# Design review: a minibinder against MazF2

The starting design is a helical minibinder of 66 residues, set against the probable endoribonuclease MazF2 of Mycobacterium tuberculosis.

Target sequence: MRRGELWFAATPGGDRPVLVLTRDPVADRIGAVVVVALTRTRRGLVSELELTAVENRVPSDCVVNFDNIHTLPRTAFRRRITRLSPARLHEACQTLRASTGC

Starting binder sequence: MSEVERVREEISRGLRRAEELGLSSSNEVFRMLAPVLYGADNDVLIEAVQQLSPEERERFENAVFA

The two are predicted to dock like this:
Amino acid sequence: MRRGELWFAATPGGDRPVLVLTRDPVADRIGAVVVVALTRTRRGLVSELELTAVENRVPSDCVVNFDNIHTLPRTAFRRRITRLSPARLHEACQTLRASTGC
Amino acid sequence: MSEVERVREEISRGLRRAEELGLSSSNEVFRMLAPVLYGADNDVLIEAVQQLSPEERERFENAVFA
Repeated sequence: MRRGELWFAATPGGDRPVLVLTRDPVADRIGAVVVVALTRTRRGLVSELELTAVENRVPSDCVVNFDNIHTLPRTAFRRRITRLSPARLHEACQTLRASTGC
Repeated sequence: MSEVERVREEISRGLRRAEELGLSSSNEVFRMLAPVLYGADNDVLIEAVQQLSPEERERFENAVFA
């Protein structure tokens, strides 16, 4: 997996789509990969980034929820869905900064 | 039939099977969908989901994005 990719992966709460945050090339070599879970559209919190299905090539409209960060082993990744555009990945990074206060 | 219609039918069948078995948790429903979620081409999957009924789409989203 590579930074900015969306994958179906096994999280502690079950299998679900996640966004890979761990930077390249480290994401392919380290034992724990930092991800953020995708959830259904919520209240539009500062910690959320909305993804439309067609524009972002996800199965249905969803939200990247930066309050839901995990570290997963490489063996947890089931199937790659797509990769966010550089512009959308940049927005995801800005949302992460906002949600963490950095 | 088209690949899109075949994938849509497979999603519908998975949702129906989950209902028939009384599966209510998102993880259990996800397991009924996993073969199509992992096997279908992503562009086909996106189009197939758009062709689900509103009720089926809600159940799909609850299982996948729990």

Every structure here, and every judgment that a mutation strengthens, weakens or preserves binding, is computed rather than measured. Residues of MazF2 are labelled as the target's; all others belong to the binder.

On helix 2, F30, L37 and Y38 gather around target F8, while the backbones of L37, Y38 and the loop residue A40 hydrogen-bond to target R79. On helix 3, N42 bonds to the backbone of target R57 and I81, D43 pairs with target R57, and L45 and I46 cover the target's loop from R57 to P59. Helix 4 brings E58, E61 and N62 to target R40 and rests V64 on target P17. Just beyond it, F65 nestles among target P17, L38, T39, R40, S60 and C62.

Each mutant is built from, and compared with, the best design so far, called the template.

## Helices 3 and 4 along the target's loops

The predicted binding outlook for N42Y, L45I, Q50F and N62D together is strongly negative. Y42 spreads over the target's R57 to P59 loop but gives up the hydrogen bond to target I81, and I45 leaves target P59. F50 gains packing on target A53 and V54, and D62 a salt bridge to target R40. The losses on helix 3 may outweigh these gains, though no single mutation can be blamed.

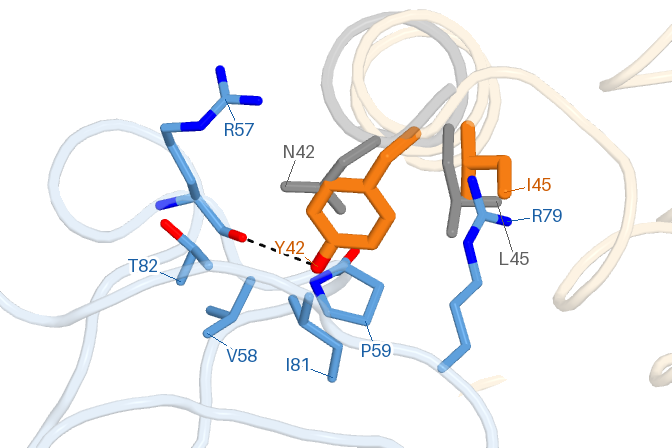
N42Y and L45I near target R57, V58, P59, R79 and I81, with old side chains gray, new ones orange and target residues blue. Here and below, any dashes link polar atoms that lie close in one sampled model; only those that persist from model to model count as bonds in the text.

For R57K with E58D, the computed verdict is improved binding. Binder position 57 still only grazes target S60, and the shorter acid at 58 keeps the salt bridge to target R40, so the contacts do not explain the gain. Both mutations enter the template.

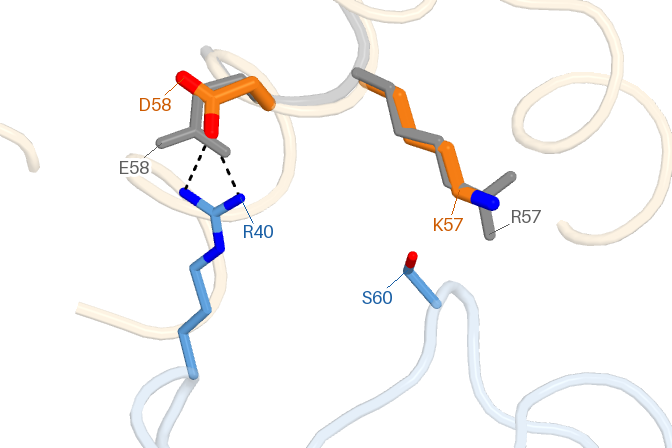
E58D and R57K beside target R40 and S60.

N42Y with F60Q seems, in the model, to hurt binding badly. Tyrosine again forfeits the bond to the backbone of target I81. Q60 only brushes target P59, where phenylalanine had packed, and L45 loses that proline too, although I46 and V49 move onto it. A small amide at 42 and a nonpolar ring at 60 may each suit the surface better.

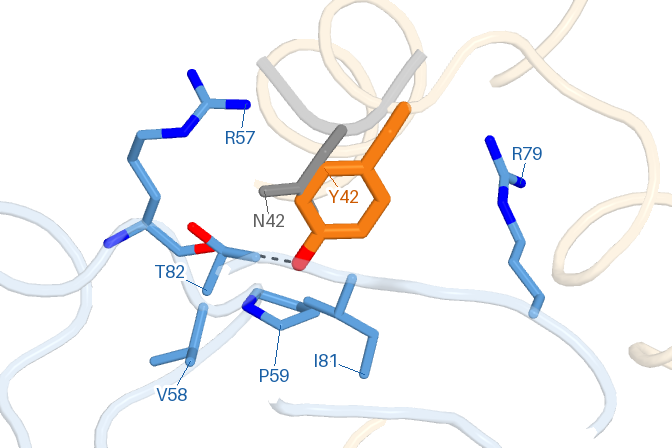
N42Y among target R57, V58, P59, R79 and I81.

The outlook for G39S with D58E is neutral for predicted binding, and the template stays. S39 adds a backbone hydrogen bond to target R79, while E58 slips out of the salt bridge to target R40 and N62 loses its hydrogen bond there. The gain and losses may cancel.

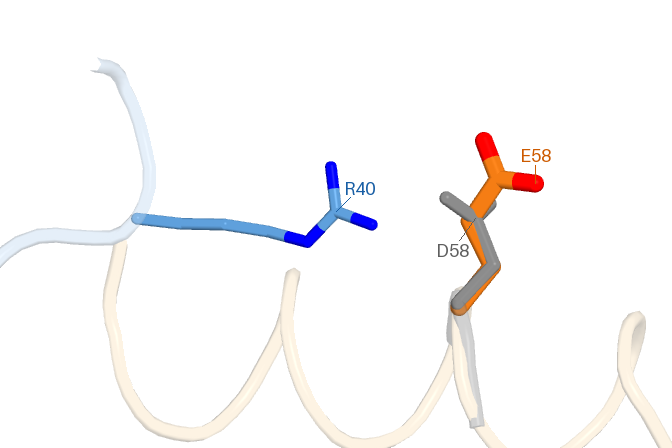
D58E beside target R40.

The verdict on Q50T with K57L is worsened binding in the model. Neither position has much contact with the target before or after. Elsewhere, N42 loses both its bond and its packing with target I81, and N62 its bond to target R40, suggesting an indirect cost.

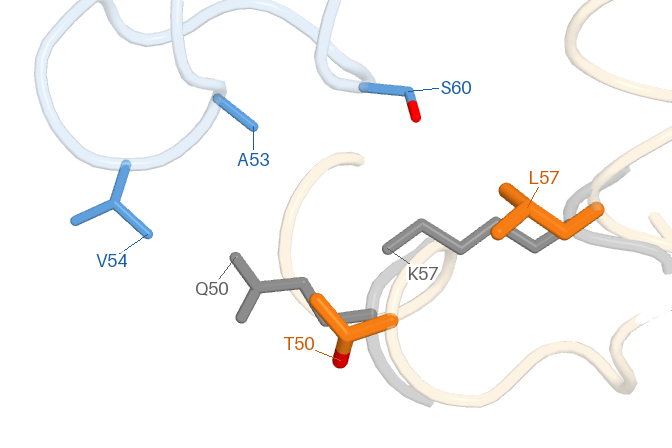
Q50T and K57L with target A53, V54 and S60.

F30Y with N42I is expected to do binding considerable harm. Y30 lies against target F8 and D15 as phenylalanine does. I42 packs against target R79 and I81, but its hydrocarbon side chain cannot replace asparagine's hydrogen bonds. The binder shifts, bringing I46 onto target L51 and T52, breaking the D43 salt bridge to target R57 and taking L45 off target P59. That displacement plausibly accounts for the damage.

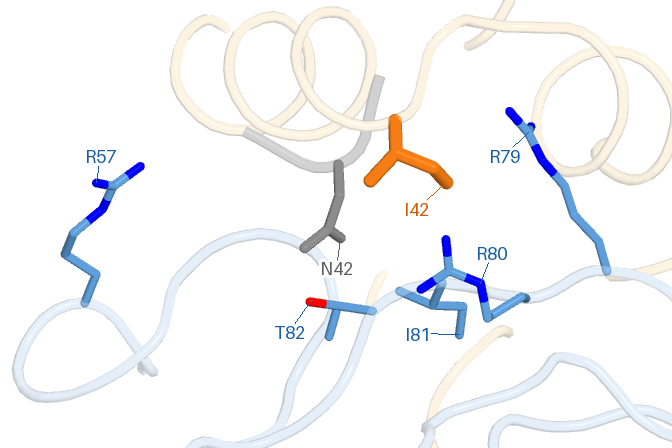
N42I near target R57, R79 and I81.

For Y38D with I46K, the computed binding outlook is sharply negative. The mutant cannot be placed reliably, so its contacts are unknown. In the template, Y38 lies against target F8, R78 and R79, and I46 against target R57 and V58. Charged replacements probably serve these packing roles poorly.

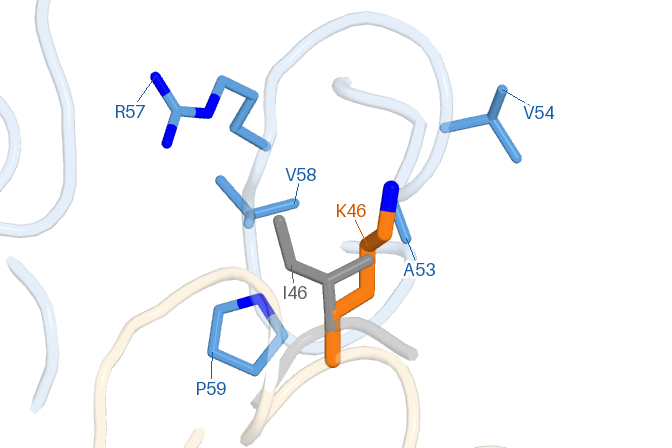
I46K with target A53, V54, R57, V58 and P59.

## Position 42 and the ends of the binder

The modelled binding verdict on E9L, F30Y, N42I and A66P together is an improvement, and all four join the template. L9, like the glutamate before it, makes no lasting target contact. Y30 keeps its neighbors, and I42 again trades hydrogen bonds for packing at target R79 and I81. P66 settles against target R16, which alanine only skims, and F65 reaches target P59, although Y38 loses its bonds to target D15 and R79.

F30Y and N42I alone fare far worse on the same template, so the difference lies with E9L, A66P or both. Proline's new contact and rigid backbone offer one explanation, but an effect of L9 on the fold is also possible.

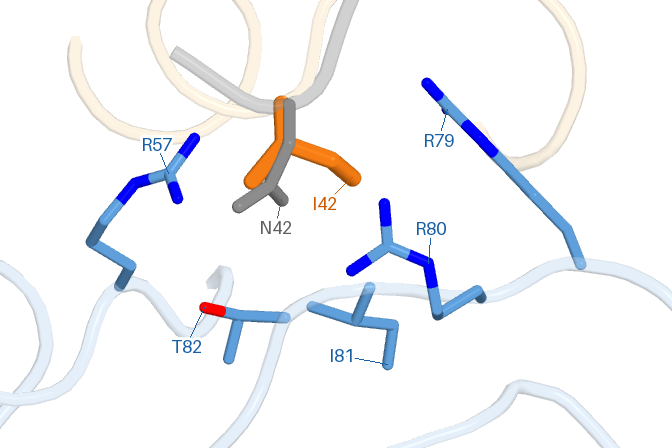
N42I alongside target R57, R79, R80 and I81.

The reversion I42N seems to help predicted binding slightly. Asparagine again bonds to the backbone of target R57 and I81, Y38 recovers its bond to target R79, and N27 switches from the backbone of target G13 to that of target D15. This isolated change suggests a modest preference for an amide that can satisfy exposed backbone groups. N42 is carried forward.

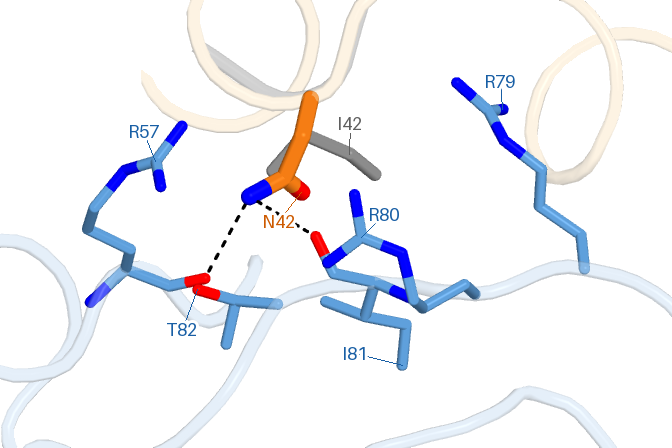
I42N alongside target R57, R79, R80 and I81.

## The contacts around target R40 and R79

Y30F, G39S, E61D and N62D together have a neutral computed binding outlook and are not adopted. F30 packs as Y30 does, and S39 adds its backbone bond to target R79. D61 keeps the hydrogen bond to target S60 but loses the salt bridge to target R40, which D62 now makes. That arginine may accept negative charge from either position.

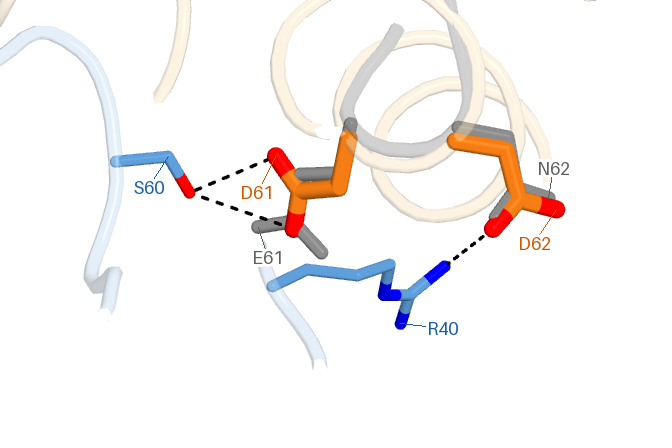
E61D and N62D beside target R40 and S60.

On A40Y with D58A, the verdict is slightly weaker predicted binding. Y40 retains the backbone bond to target R79, and its ring adds no contact. A58 gives up both the salt bridge and the backbone bond to target R40, and the E61 salt bridge goes too. Reduced charge pairing is a plausible cause, though L37 also loses its bond to target R79.

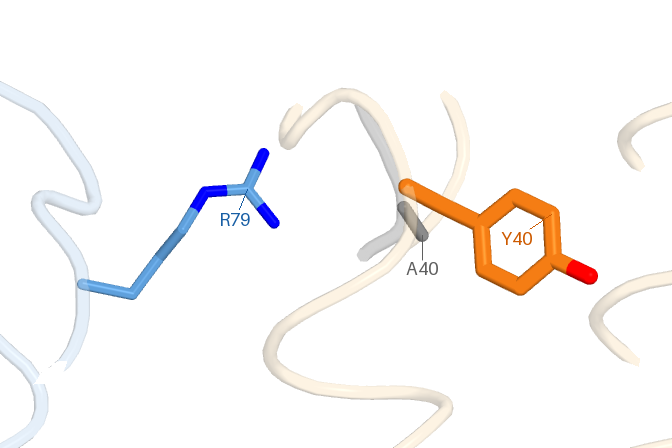
A40Y beside target R79.

The combination E61W, N62E, V64Y and F65M appears very damaging to modelled binding. No dependable arrangement of the complex emerges. The mutations remove the acid that links target R40 and S60, enlarge the side chain on target P17, and replace the closely surrounded F65 ring. Any of these could spoil the fit.

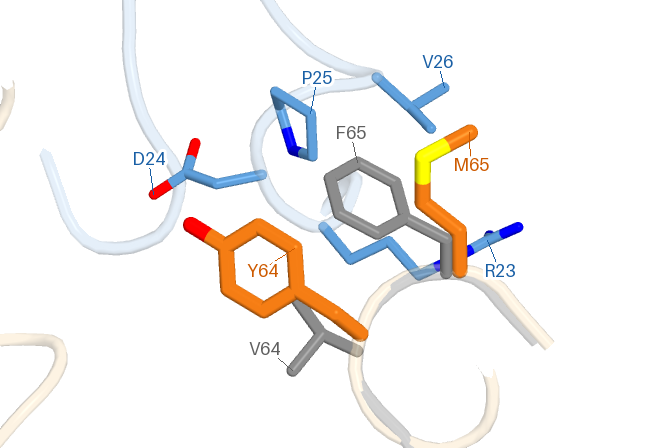
F65M and V64Y near target R23, D24, P25 and V26, with the old binder laid onto the new pose.

The expected binding outlook for D58E with P66A is strongly negative. The model cannot settle on a placement. In the template, D58 holds target R40, while P66 touches target R16 and bonds through its backbone to target T39. D58E is tolerated in the earlier mutant with G39S, which casts suspicion on the loss of proline, although the background differs.

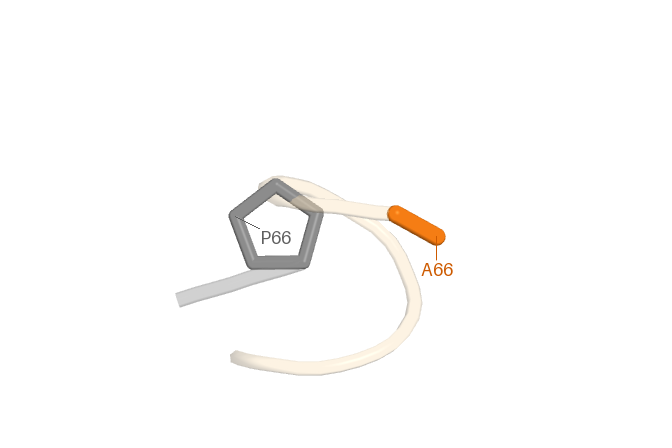
P66A, with the old binder laid onto the new pose.

For L37D, Y38E, L45V and N62Q, the computed verdict is much poorer binding. Again there is no trustworthy pose to inspect. L37 and Y38 normally cover target F8, and L45 meets target P59. Despite the nearby target arginines, acids at 37 and 38 probably make poor partners for an aromatic ring, though the other mutations may contribute.

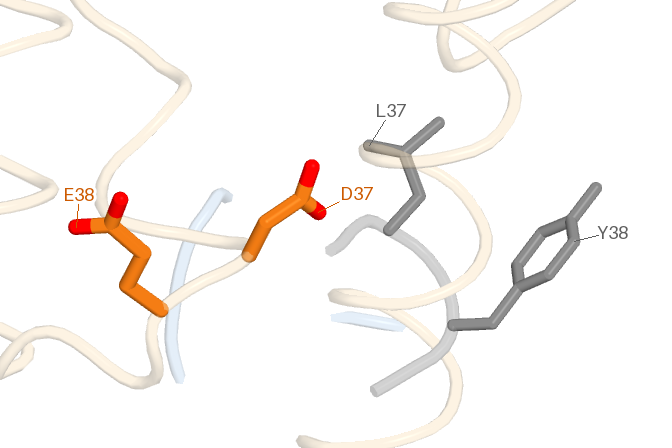
Y38E and L37D, with the old binder laid onto the new pose.

## The loop between helices 2 and 3

Taken together, A40E, D41Q, I46M and N62Q seem not to matter for predicted binding, so the template stands. E40 keeps the backbone bond to target R79, and position 41 remains peripheral. M46 covers target R57 and V58 as isoleucine does, consistent with a need for nonpolar bulk. Q62 still leans on target R40, without the hydrogen bond.

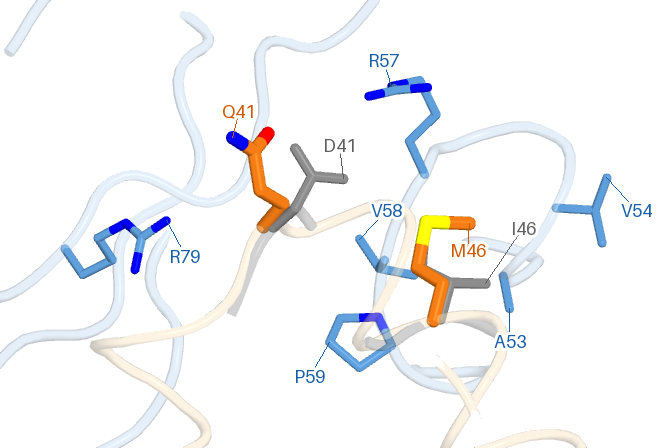
I46M and D41Q with target A53, V54, R57, V58, P59 and R79.

A40W alone has a neutral binding outlook in the model and is not kept. Tryptophan makes the same backbone bond to target R79 as alanine. Tyrosine and glutamate also preserve it, so this position appears to work through its main chain.

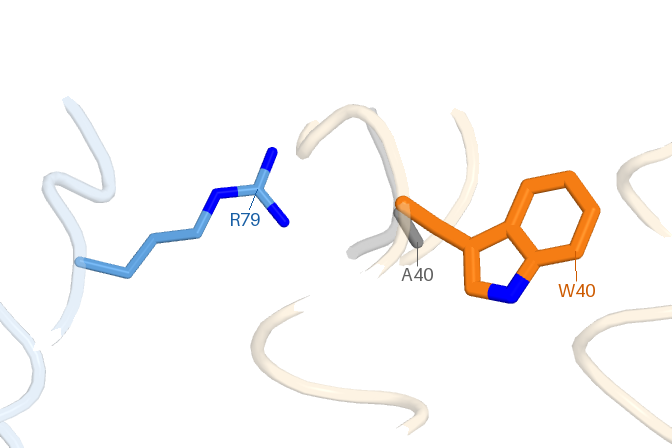
A40W beside target R79.

## Helix 4 and position 27

The predicted verdict on V64M is worsened binding. Valine touches target P17, whereas methionine also reaches target F8 and P59. Meanwhile F65 loses target P59, and P66 its bond to target T39. The longer side chain may win its contacts by crowding better-placed neighbors.

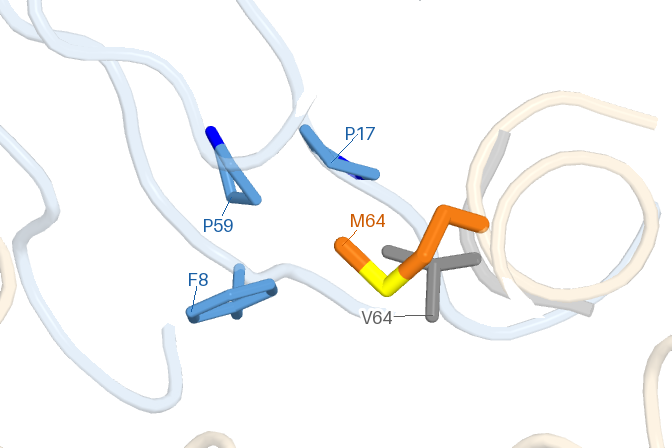
V64M among target F8, P17 and P59.

N27T with E61Q seems to hurt computed binding slightly. T27 loses the bond to the backbone of target D15 and only skims target G13 and G14. Q61 bonds to the backbone of target D61 in place of the salt bridge to target R40 and the bond to target S60. Either mutation could account for the small decline.

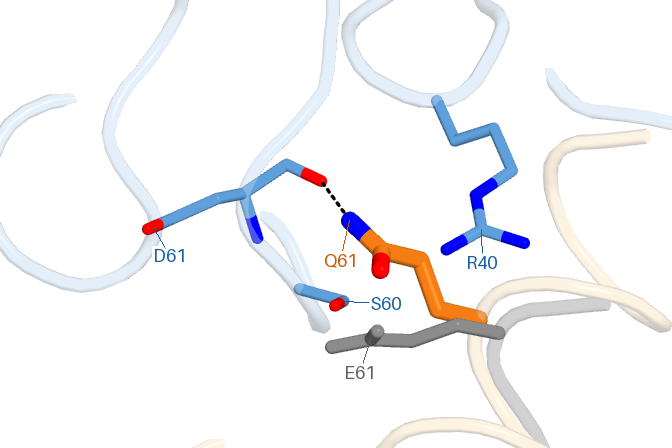
E61Q with target R40, S60 and D61.

## The interface as a whole

The best design is the template reached with I42N. It differs from the start by E9L, F30Y, R57K, E58D and A66P, is predicted to bind far better, and has a confidently modelled interface.

Final binder sequence: MSEVERVRLEISRGLRRAEELGLSSSNEVYRMLAPVLYGADNDVLIEAVQQLSPEEKDRFENAVFP

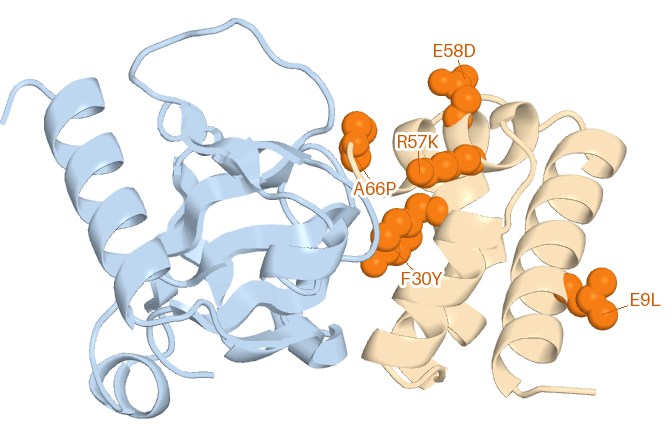
The whole final complex, with the target pale blue, the binder pale orange and side chains that differ from the start as orange spheres.

The predictions favor nonpolar cover for target F8: phenylalanine or tyrosine at 30, leucine at 37 and tyrosine at 38. Target R79 is held through the binder's backbone, leaving the side chain at 40 fairly free. Along the target's R57 to P59 loop, the best design keeps an acid at 43 and hydrophobic residues at 45, 46 and 60. At 42, asparagine is slightly preferred to isoleucine, and both mutants containing tyrosine fare far worse.

Around target R40, the predictions favor nearby acids, as D58 and E61 provide, with some freedom in their placement. At the C terminus they favor compact V64, aromatic F65 and P66, although only the valine is tested in isolation. They argue against methionine at 64 and, on the evidence of combined mutations, against charges at 37, 38 or 46 and wholesale replacement of the residues at the end of helix 4.